Interviewer: The target is a DUF1330 domain-containing protein from Methylorubrum extorquens: MAKGFWIVRVDVSDAEAYKAYAAANGAAFARFGGRFLVRGGAFEAVAGQARARNVIVEFPSYDDALACWNSDLYQSARALQKGGAEADILVIEGYDGPQPVVSEPSPMPGTASE
The starting binder is a nanobody: QVQLVESGGGSVQAGGSLRLSCAASGSISSDYAMAWFRQAPGKGREGVAVIDFDPHYTDAVKGRFTISQDNAKNTLYLQMNSLKPEDTAMYYCAARDLESALKSGLWSLGGYYWGQGTQVTVSS

The predicted pose of the binder on its target:
Amino acid sequence: MAKGFWIVRVDVSDAEAYKAYAAANGAAFARFGGRFLVRGGAFEAVAGQARARNVIVEFPSYDDALACWNSDLYQSARALQKGGAEADILVIEGYDGPQPVVSEPSPMPGTASE
Amino acid sequence: QVQLVESGGGSVQAGGSLRLSCAASGSISSDYAMAWFRQAPGKGREGVAVIDFDPHYTDAVKGRFTISQDNAKNTLYLQMNSLKPEDTAMYYCAARDLESALKSGLWSLGGYYWGQGTQVTVSS
């Protein structure tokens, strides 16, 4: 079963309101099985524009991720932001298919040493 | 202006613990990222721990140090456990406007208000 995720990119204009939201949001994540994979860590904007704070939350499934977003518990916490943040947020299904692999090297003279 | 006064430094044997405190003159819970930095003799000032909305630590101290804030007392703390001789340094409490800190990076030295520092010495 694929996991579900929130990808959150946010700029904060009211630090006090956002701190209140951040202090309150943990209950919702705990109830829906959310765990932080990325939580405001250092980043480089290597192409395009980046917002100042970036967060990834993993959930047991896409449905859990979406249920967390739609829950009264989460939305009550979010209301504490009082419009003091601008964010791009998506809920997205994880990928549990094949990963890229390294091709087998071409036949080469032996490099084993004794 | 924000004024920061550290205390709790001292000498301790390796493996020991110390708790640093930083008293602030203004509200530090609403508008600021709060941090501990350190500087060993002959070295540059380096980050230790920062709170913006969450605690962040450098790899050198993860699992051993804990940063915390008491908003009611306007005080920042650093609990330092399992101390090593390489933790010997002057420890500085620091505060930076939170919006600016997020834009320029929490570990960047620029823009922080600094305390005078408190010395931590860890003997082997």
Where do they meet?

Designer: On the target's helical Ala15, Glu16, Tyr18, Lys19 and Ala22, strand residues Val12, Arg39, Ala52 and Arg53, and neighbouring loops. Numbering is sequential along each chain, without an antibody scheme. Every structure and binding outcome here is computed, with nothing measured.

Interviewer: In the binder, CDR1's Ser29 makes a backbone hydrogen bond with target Lys19. In CDR2, Asp52 pairs with target Arg53, and Phe53 rests against target Val12, Tyr18, Lys19 and Arg53. Is S29E+D52S+F53S predicted to weaken the interaction?

Designer: Yes, it weakens it, leaving no reliable placement. Two small serines probably cannot replace a salt bridge and a large nonpolar surface.

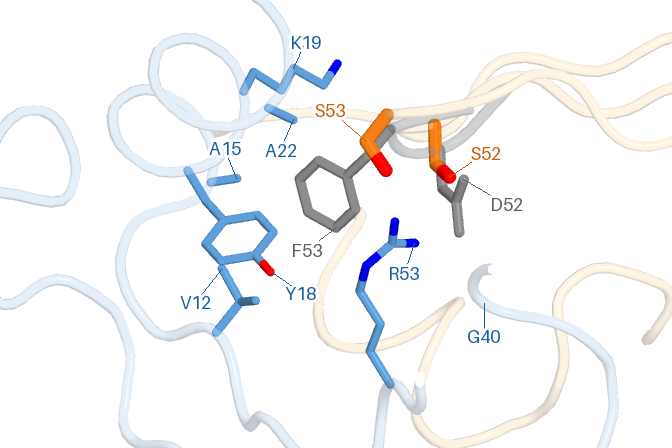
F53S and D52S overlaid on the starting pose near target Tyr18, Lys19 and Arg53, with old side chains gray, new ones orange and target residues blue. Each close-up shows one of several predicted models, with close polar atoms joined by dashes; a bond that most other predictions lack is treated as absent in the text.

Interviewer: Binder Ser30 grazes target Ala15, Glu16 and Lys19, Asp54 forms salt bridges with target Arg39 and Arg53, and CDR3's Glu99 brushes target Val12. What is your estimate for S30D+D54N+E99D?

Designer: Weaker, by this estimate, with an uncertain pose. Asparagine lacks the charge those arginines pair with, and Asp30 may repel target Glu16.

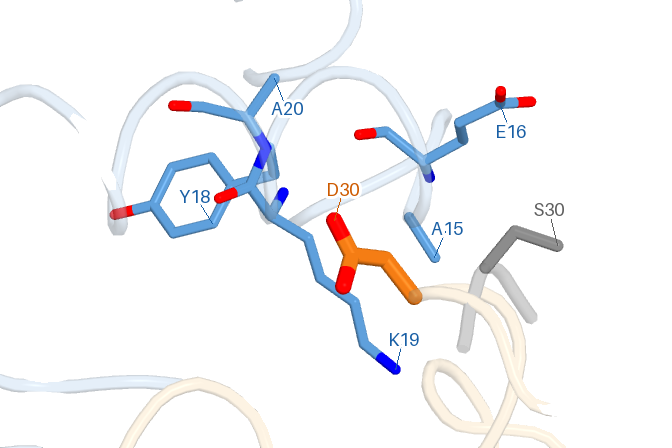
S30D overlaid on the starting pose near target Ala15, Glu16 and Lys19.

Interviewer: In CDR3, Leu102 leans on target Val12 and Leu106 skims target Gly40. How would you classify S30K+L102Q+L106S?

Designer: Detrimental in the prediction, with no convincing pose. Making both leucines polar may sacrifice nonpolar contact, though the mutations cannot be separated.

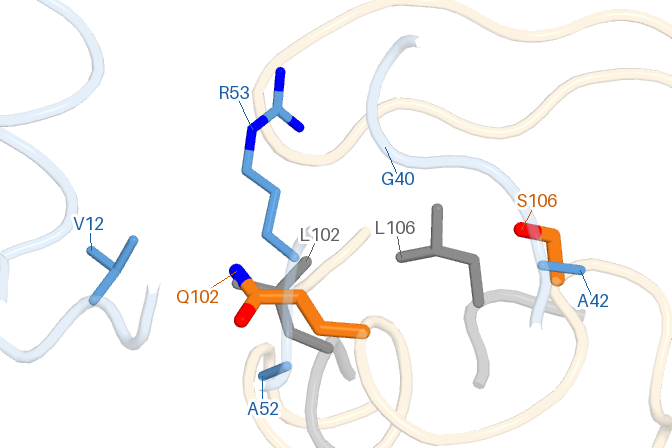
L102Q and L106S near target Val12, Gly40 and Ala52.

Interviewer: Binder Lys103 lightly touches target Ala52. Does F53M+E99I+K103R weaken the modelled interaction?

Designer: No, it tightens greatly, and this mutant becomes the incumbent, the best design so far. Met53 lies against target Tyr18, Lys19, Ala22 and Arg53, Ile99 settles onto target Val12 and Ser13, and Arg103 stays marginal. Flexible methionine may fit the helix better, and isoleucine suits valine better than a carboxylate does, but neither is tested alone.

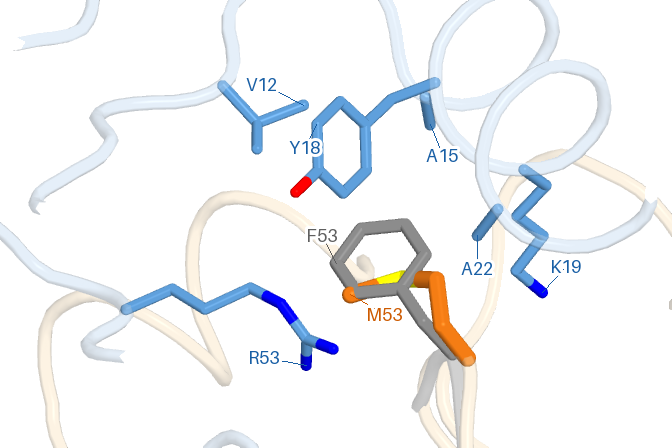
F53M among target Tyr18, Lys19, Ala22 and Arg53.

Interviewer: Binder Leu98 sits against target Ala15 and Lys19. What do you expect from D52Y+L98P+L102P, which also replaces a salt-bridging aspartate and the leucine on target Val12?

Designer: Much weaker binding, by this estimate, with no dependable pose. The charge pair is removed, and two prolines may distort CDR3.

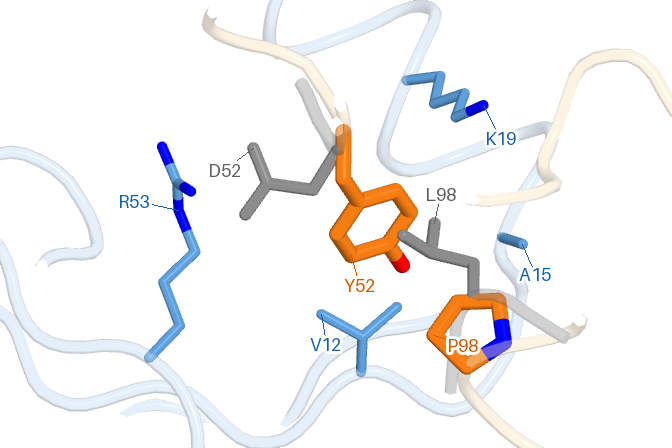
D52Y and L98P overlaid on the incumbent's pose near target Ala15, Lys19 and Arg53.

Interviewer: How would you classify L98N alone?

Designer: Strongly detrimental, as predicted, and the binder no longer docks convincingly. Short, polar asparagine probably covers target Ala15 and the hydrocarbon stem of Lys19 poorly.

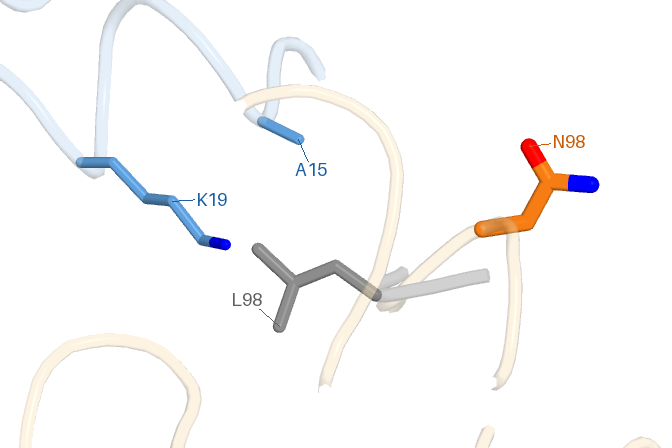
L98N overlaid on the incumbent's pose beside target Ala15 and Lys19.

Interviewer: Binder Ser30 now rests against target Glu16, Ile99 against Val12 and Ser13, and Arg103 grazes Ala52. Is S30E+I99V+R103Y predicted to weaken the interaction?

Designer: Yes, it does. Tyr103 gains a hydrogen bond to target Asp11 and contact with Ala52, but Glu30 sits near the like-charged Glu16, and smaller Val99 only skims its partners. Repulsion and looser packing may outweigh the gain.

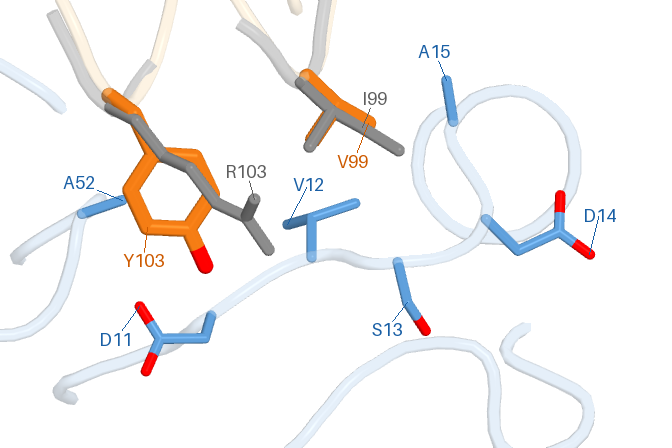
I99V and R103Y near target Asp11, Val12, Ser13 and Ala52.

Interviewer: Back to the leucine against target Ala15 and Lys19: what is your estimate for L98E?

Designer: Weaker, by this estimate. Glu98 keeps both contacts and adds a salt bridge to Lys19, perhaps explaining why a pose survives here but not with asparagine. Small contacts appear elsewhere, but binder Asp52 loses target Arg53, and Met53 loses target Ala22. A new charge pair need not pay for the rearrangement around it.

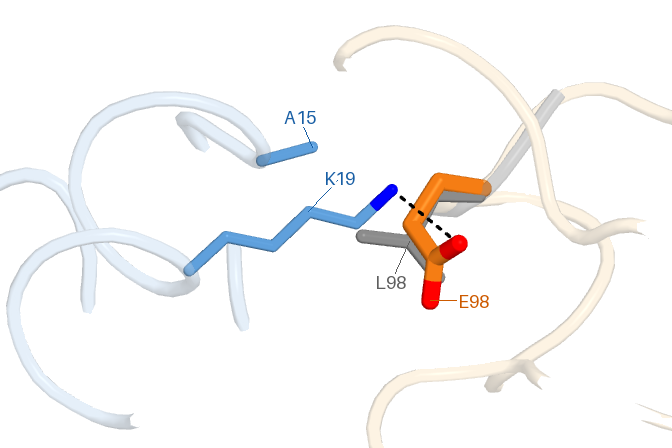
L98E beside target Ala15 and Lys19.

Interviewer: Binder Ser29 still hydrogen-bonds to target Lys19, while Arg103 and Leu106 make only glancing contacts. How would you classify S29R+R103A+L106W?

Designer: Neutral in the prediction, so the incumbent stays. Arg29 finds no lasting partner, but binder Ser30 takes over the backbone bond. Trp106 covers target Gly40, Gly41 and Ala42, and Ala103 still grazes Ala52. These positions seem tolerant, unless gains and losses cancel.

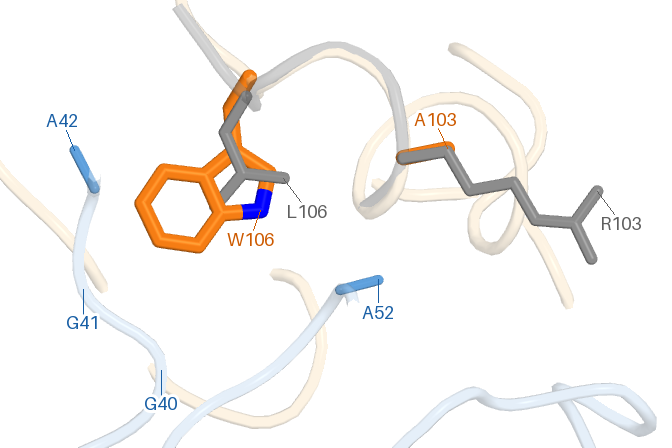
L106W and R103A near target Gly40, Gly41, Ala42 and Ala52.

Interviewer: CDR1's Asp31 just brushes target Ala15. Does D31K weaken the modelled interaction?

Designer: No, it tightens, and this becomes the incumbent. Lys31 touches Ala15 just as lightly, so contacts don't explain it. A more favorable charge near target Asp14 and Glu16 is one possibility.

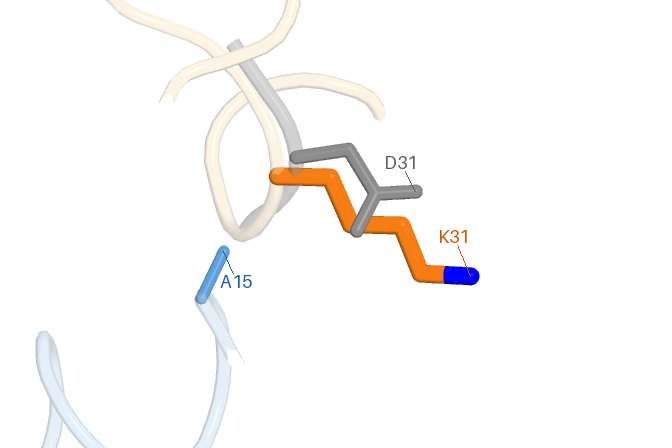
D31K beside target Ala15.

Interviewer: Binder Tyr32 makes a backbone hydrogen bond with target Lys19, Ser30 meets Glu16, and Leu102 meets Val12. What do you expect from S30T+Y32F+L102Q?

Designer: Weaker binding, by this estimate. Phe32 keeps the bond, which needs no hydroxyl, while Thr30 only grazes the helix. Gln102 hydrogen-bonds to target Val12's backbone and leans on Ala52. Despite small gains elsewhere, binder Asp52 loses its salt bridge and Leu98 loses target Lys19, which may explain the decline.

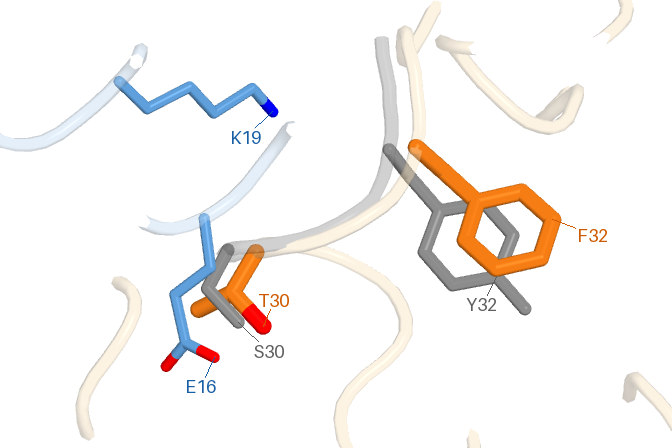
S30T and Y32F near target Glu16 and Lys19.

Interviewer: How would you classify K31Y+M53F+L102P, replacing the lysine near target Ala15, the methionine against the helix and the leucine on Val12?

Designer: Strongly detrimental in the prediction, with no trustworthy pose. It removes two previously adopted residues, and proline may bend CDR3. The start docks with Phe53, so that residue alone seems an insufficient explanation.

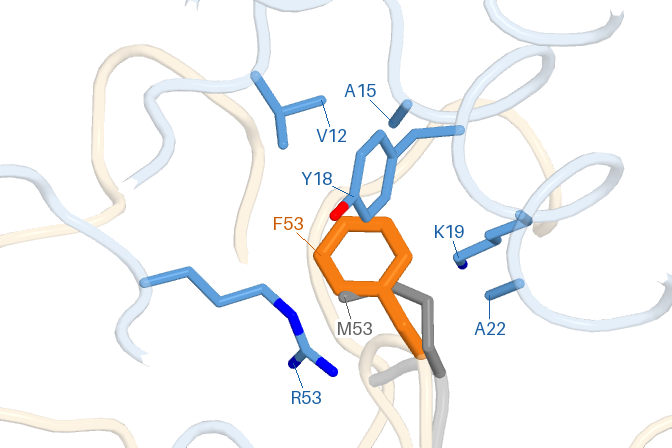
M53F among target Tyr18, Lys19, Ala22 and Arg53.

Interviewer: Is L102I, at that same contact with target Val12, predicted to weaken the interaction?

Designer: Yes, it weakens it. Ile102 meets target Ala52 instead of Val12, while binder Ile99 picks up Ala15. Isoleucine branches closer to the backbone, so shape seems to matter as well as greasiness.

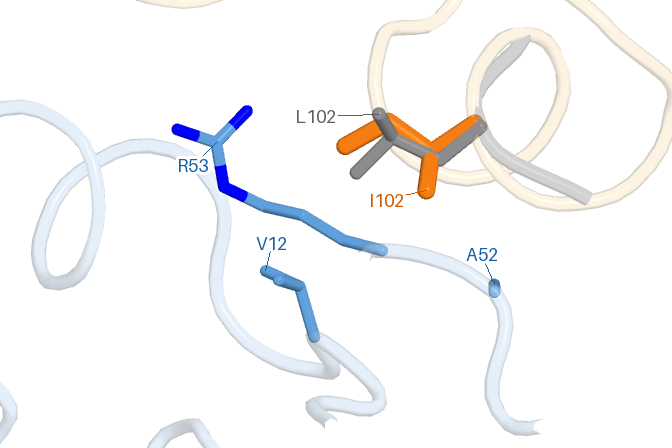
L102I near target Val12, Ala52 and Arg53.

Interviewer: Binder Asp54 bridges target Arg39 and Arg53. What is your estimate for D54W?

Designer: Far weaker, by this estimate, with no settled placement. Tryptophan cannot form those salt bridges and may crowd the arginines.

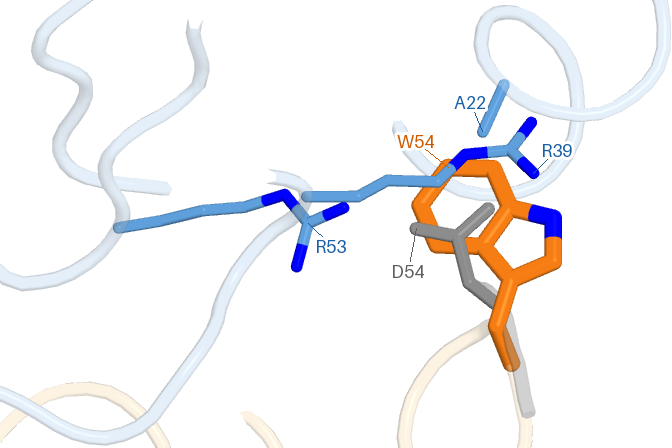
D54W near target Arg39 and Arg53.

Interviewer: CDR1's Ile28 has no consistent target contact, Ser29 bonds to target Lys19, and Leu106 skims Gly40. How would you classify I28N+S29G+L106F?

Designer: Enhancing, as predicted, and it becomes the incumbent. Asn28 brushes target Glu16, Gly29 brushes Lys19, and Phe106 lightly spans Gly40 to Ala42. Binder Ser30 trades its Glu16 contact for the backbone bond to Lys19. Glycine may let CDR1 settle, but these faint contacts don't establish a cause.

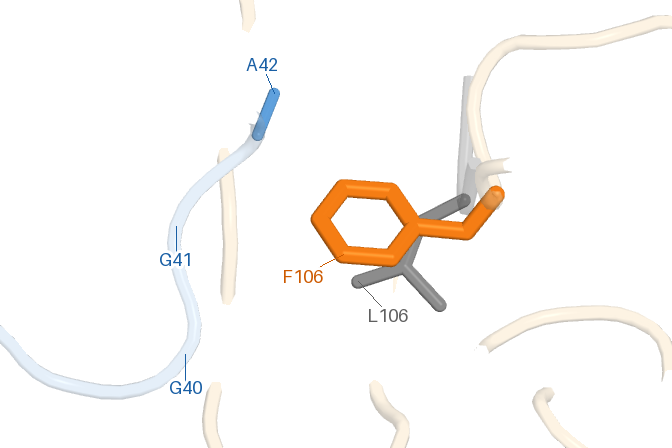
L106F beside target Gly40, Gly41 and Ala42.

Interviewer: Binder Ser30, Tyr32 and Leu98 now all engage target Lys19. Does S30T+Y32M+L98V weaken the modelled interaction?

Designer: Yes, greatly, and the pose becomes unreliable. Valine may not reach as leucine does, and losing the ring at 32 could unsettle CDR1.

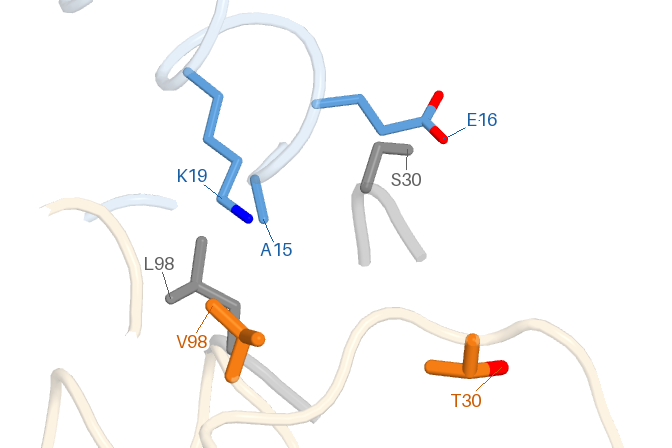
L98V and S30T near target Ala15, Glu16 and Lys19.

Interviewer: What do you expect from G29D+Y32N+D54R, changing two residues beside target Lys19 and the aspartate that pairs with both arginines?

Designer: Much weaker binding, by this estimate, with no credible pose. Arg54 would face two positive charges, though the CDR1 mutations may also contribute.

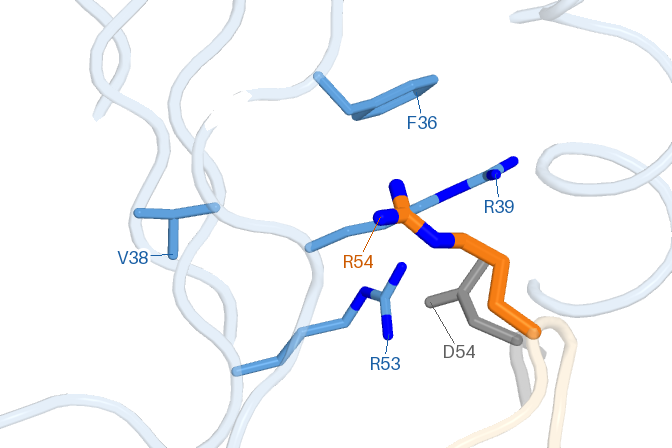
D54R overlaid on the incumbent's pose near target Arg39 and Arg53.

Interviewer: Which design comes out best?

Designer: The one carrying I28N+S29G+D31K+F53M+E99I+K103R+L106F. It is predicted to bind far better than the start, with moderate confidence in its interface.
Its sequence is: QVQLVESGGGSVQAGGSLRLSCAASGSNGSKYAMAWFRQAPGKGREGVAVIDMDPHYTDAVKGRFTISQDNAKNTLYLQMNSLKPEDTAMYYCAARDLISALRSGFWSLGGYYWGQGTQVTVSS

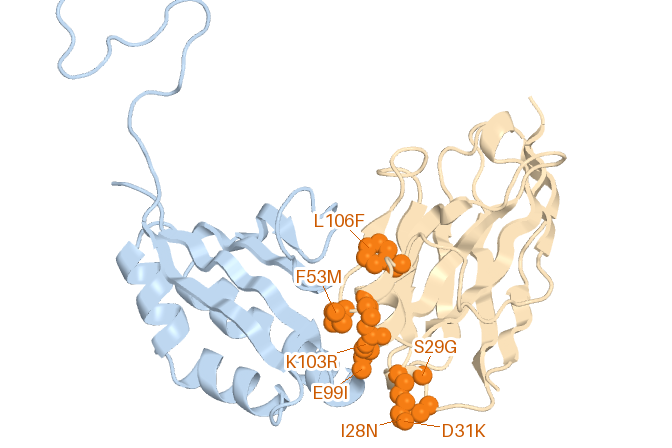
The final complex, with the target pale blue, the binder pale orange and side chains that differ from the start as orange spheres.

Interviewer: So what does this target want from a binder?

Designer: The predictions favor an acid beside a fitted nonpolar surface. Binder Asp54 pairs with target Arg39 and Arg53, and His56 rests on target Gly40. Leu98 covers target Ala15 and Lys19, and Leu102 covers Val12. Single mutations support keeping Asp54 and both leucines. Met53 against the helix and Ile99 against target Val12 and Ser13 are favored as part of a group. In CDR1, binder Ser30 and Tyr32 hold target Lys19 through backbone bonds, and lysine is preferred to aspartate at 31. Positions 29, 103 and 106 look more permissive.

The predictions argue against losing the charge at 54, polar or shorter residues at 98, and even isoleucine at 102. With less certainty, since these only come in combinations, they also disfavor CDR3 prolines and an acid at 30, next to target Glu16.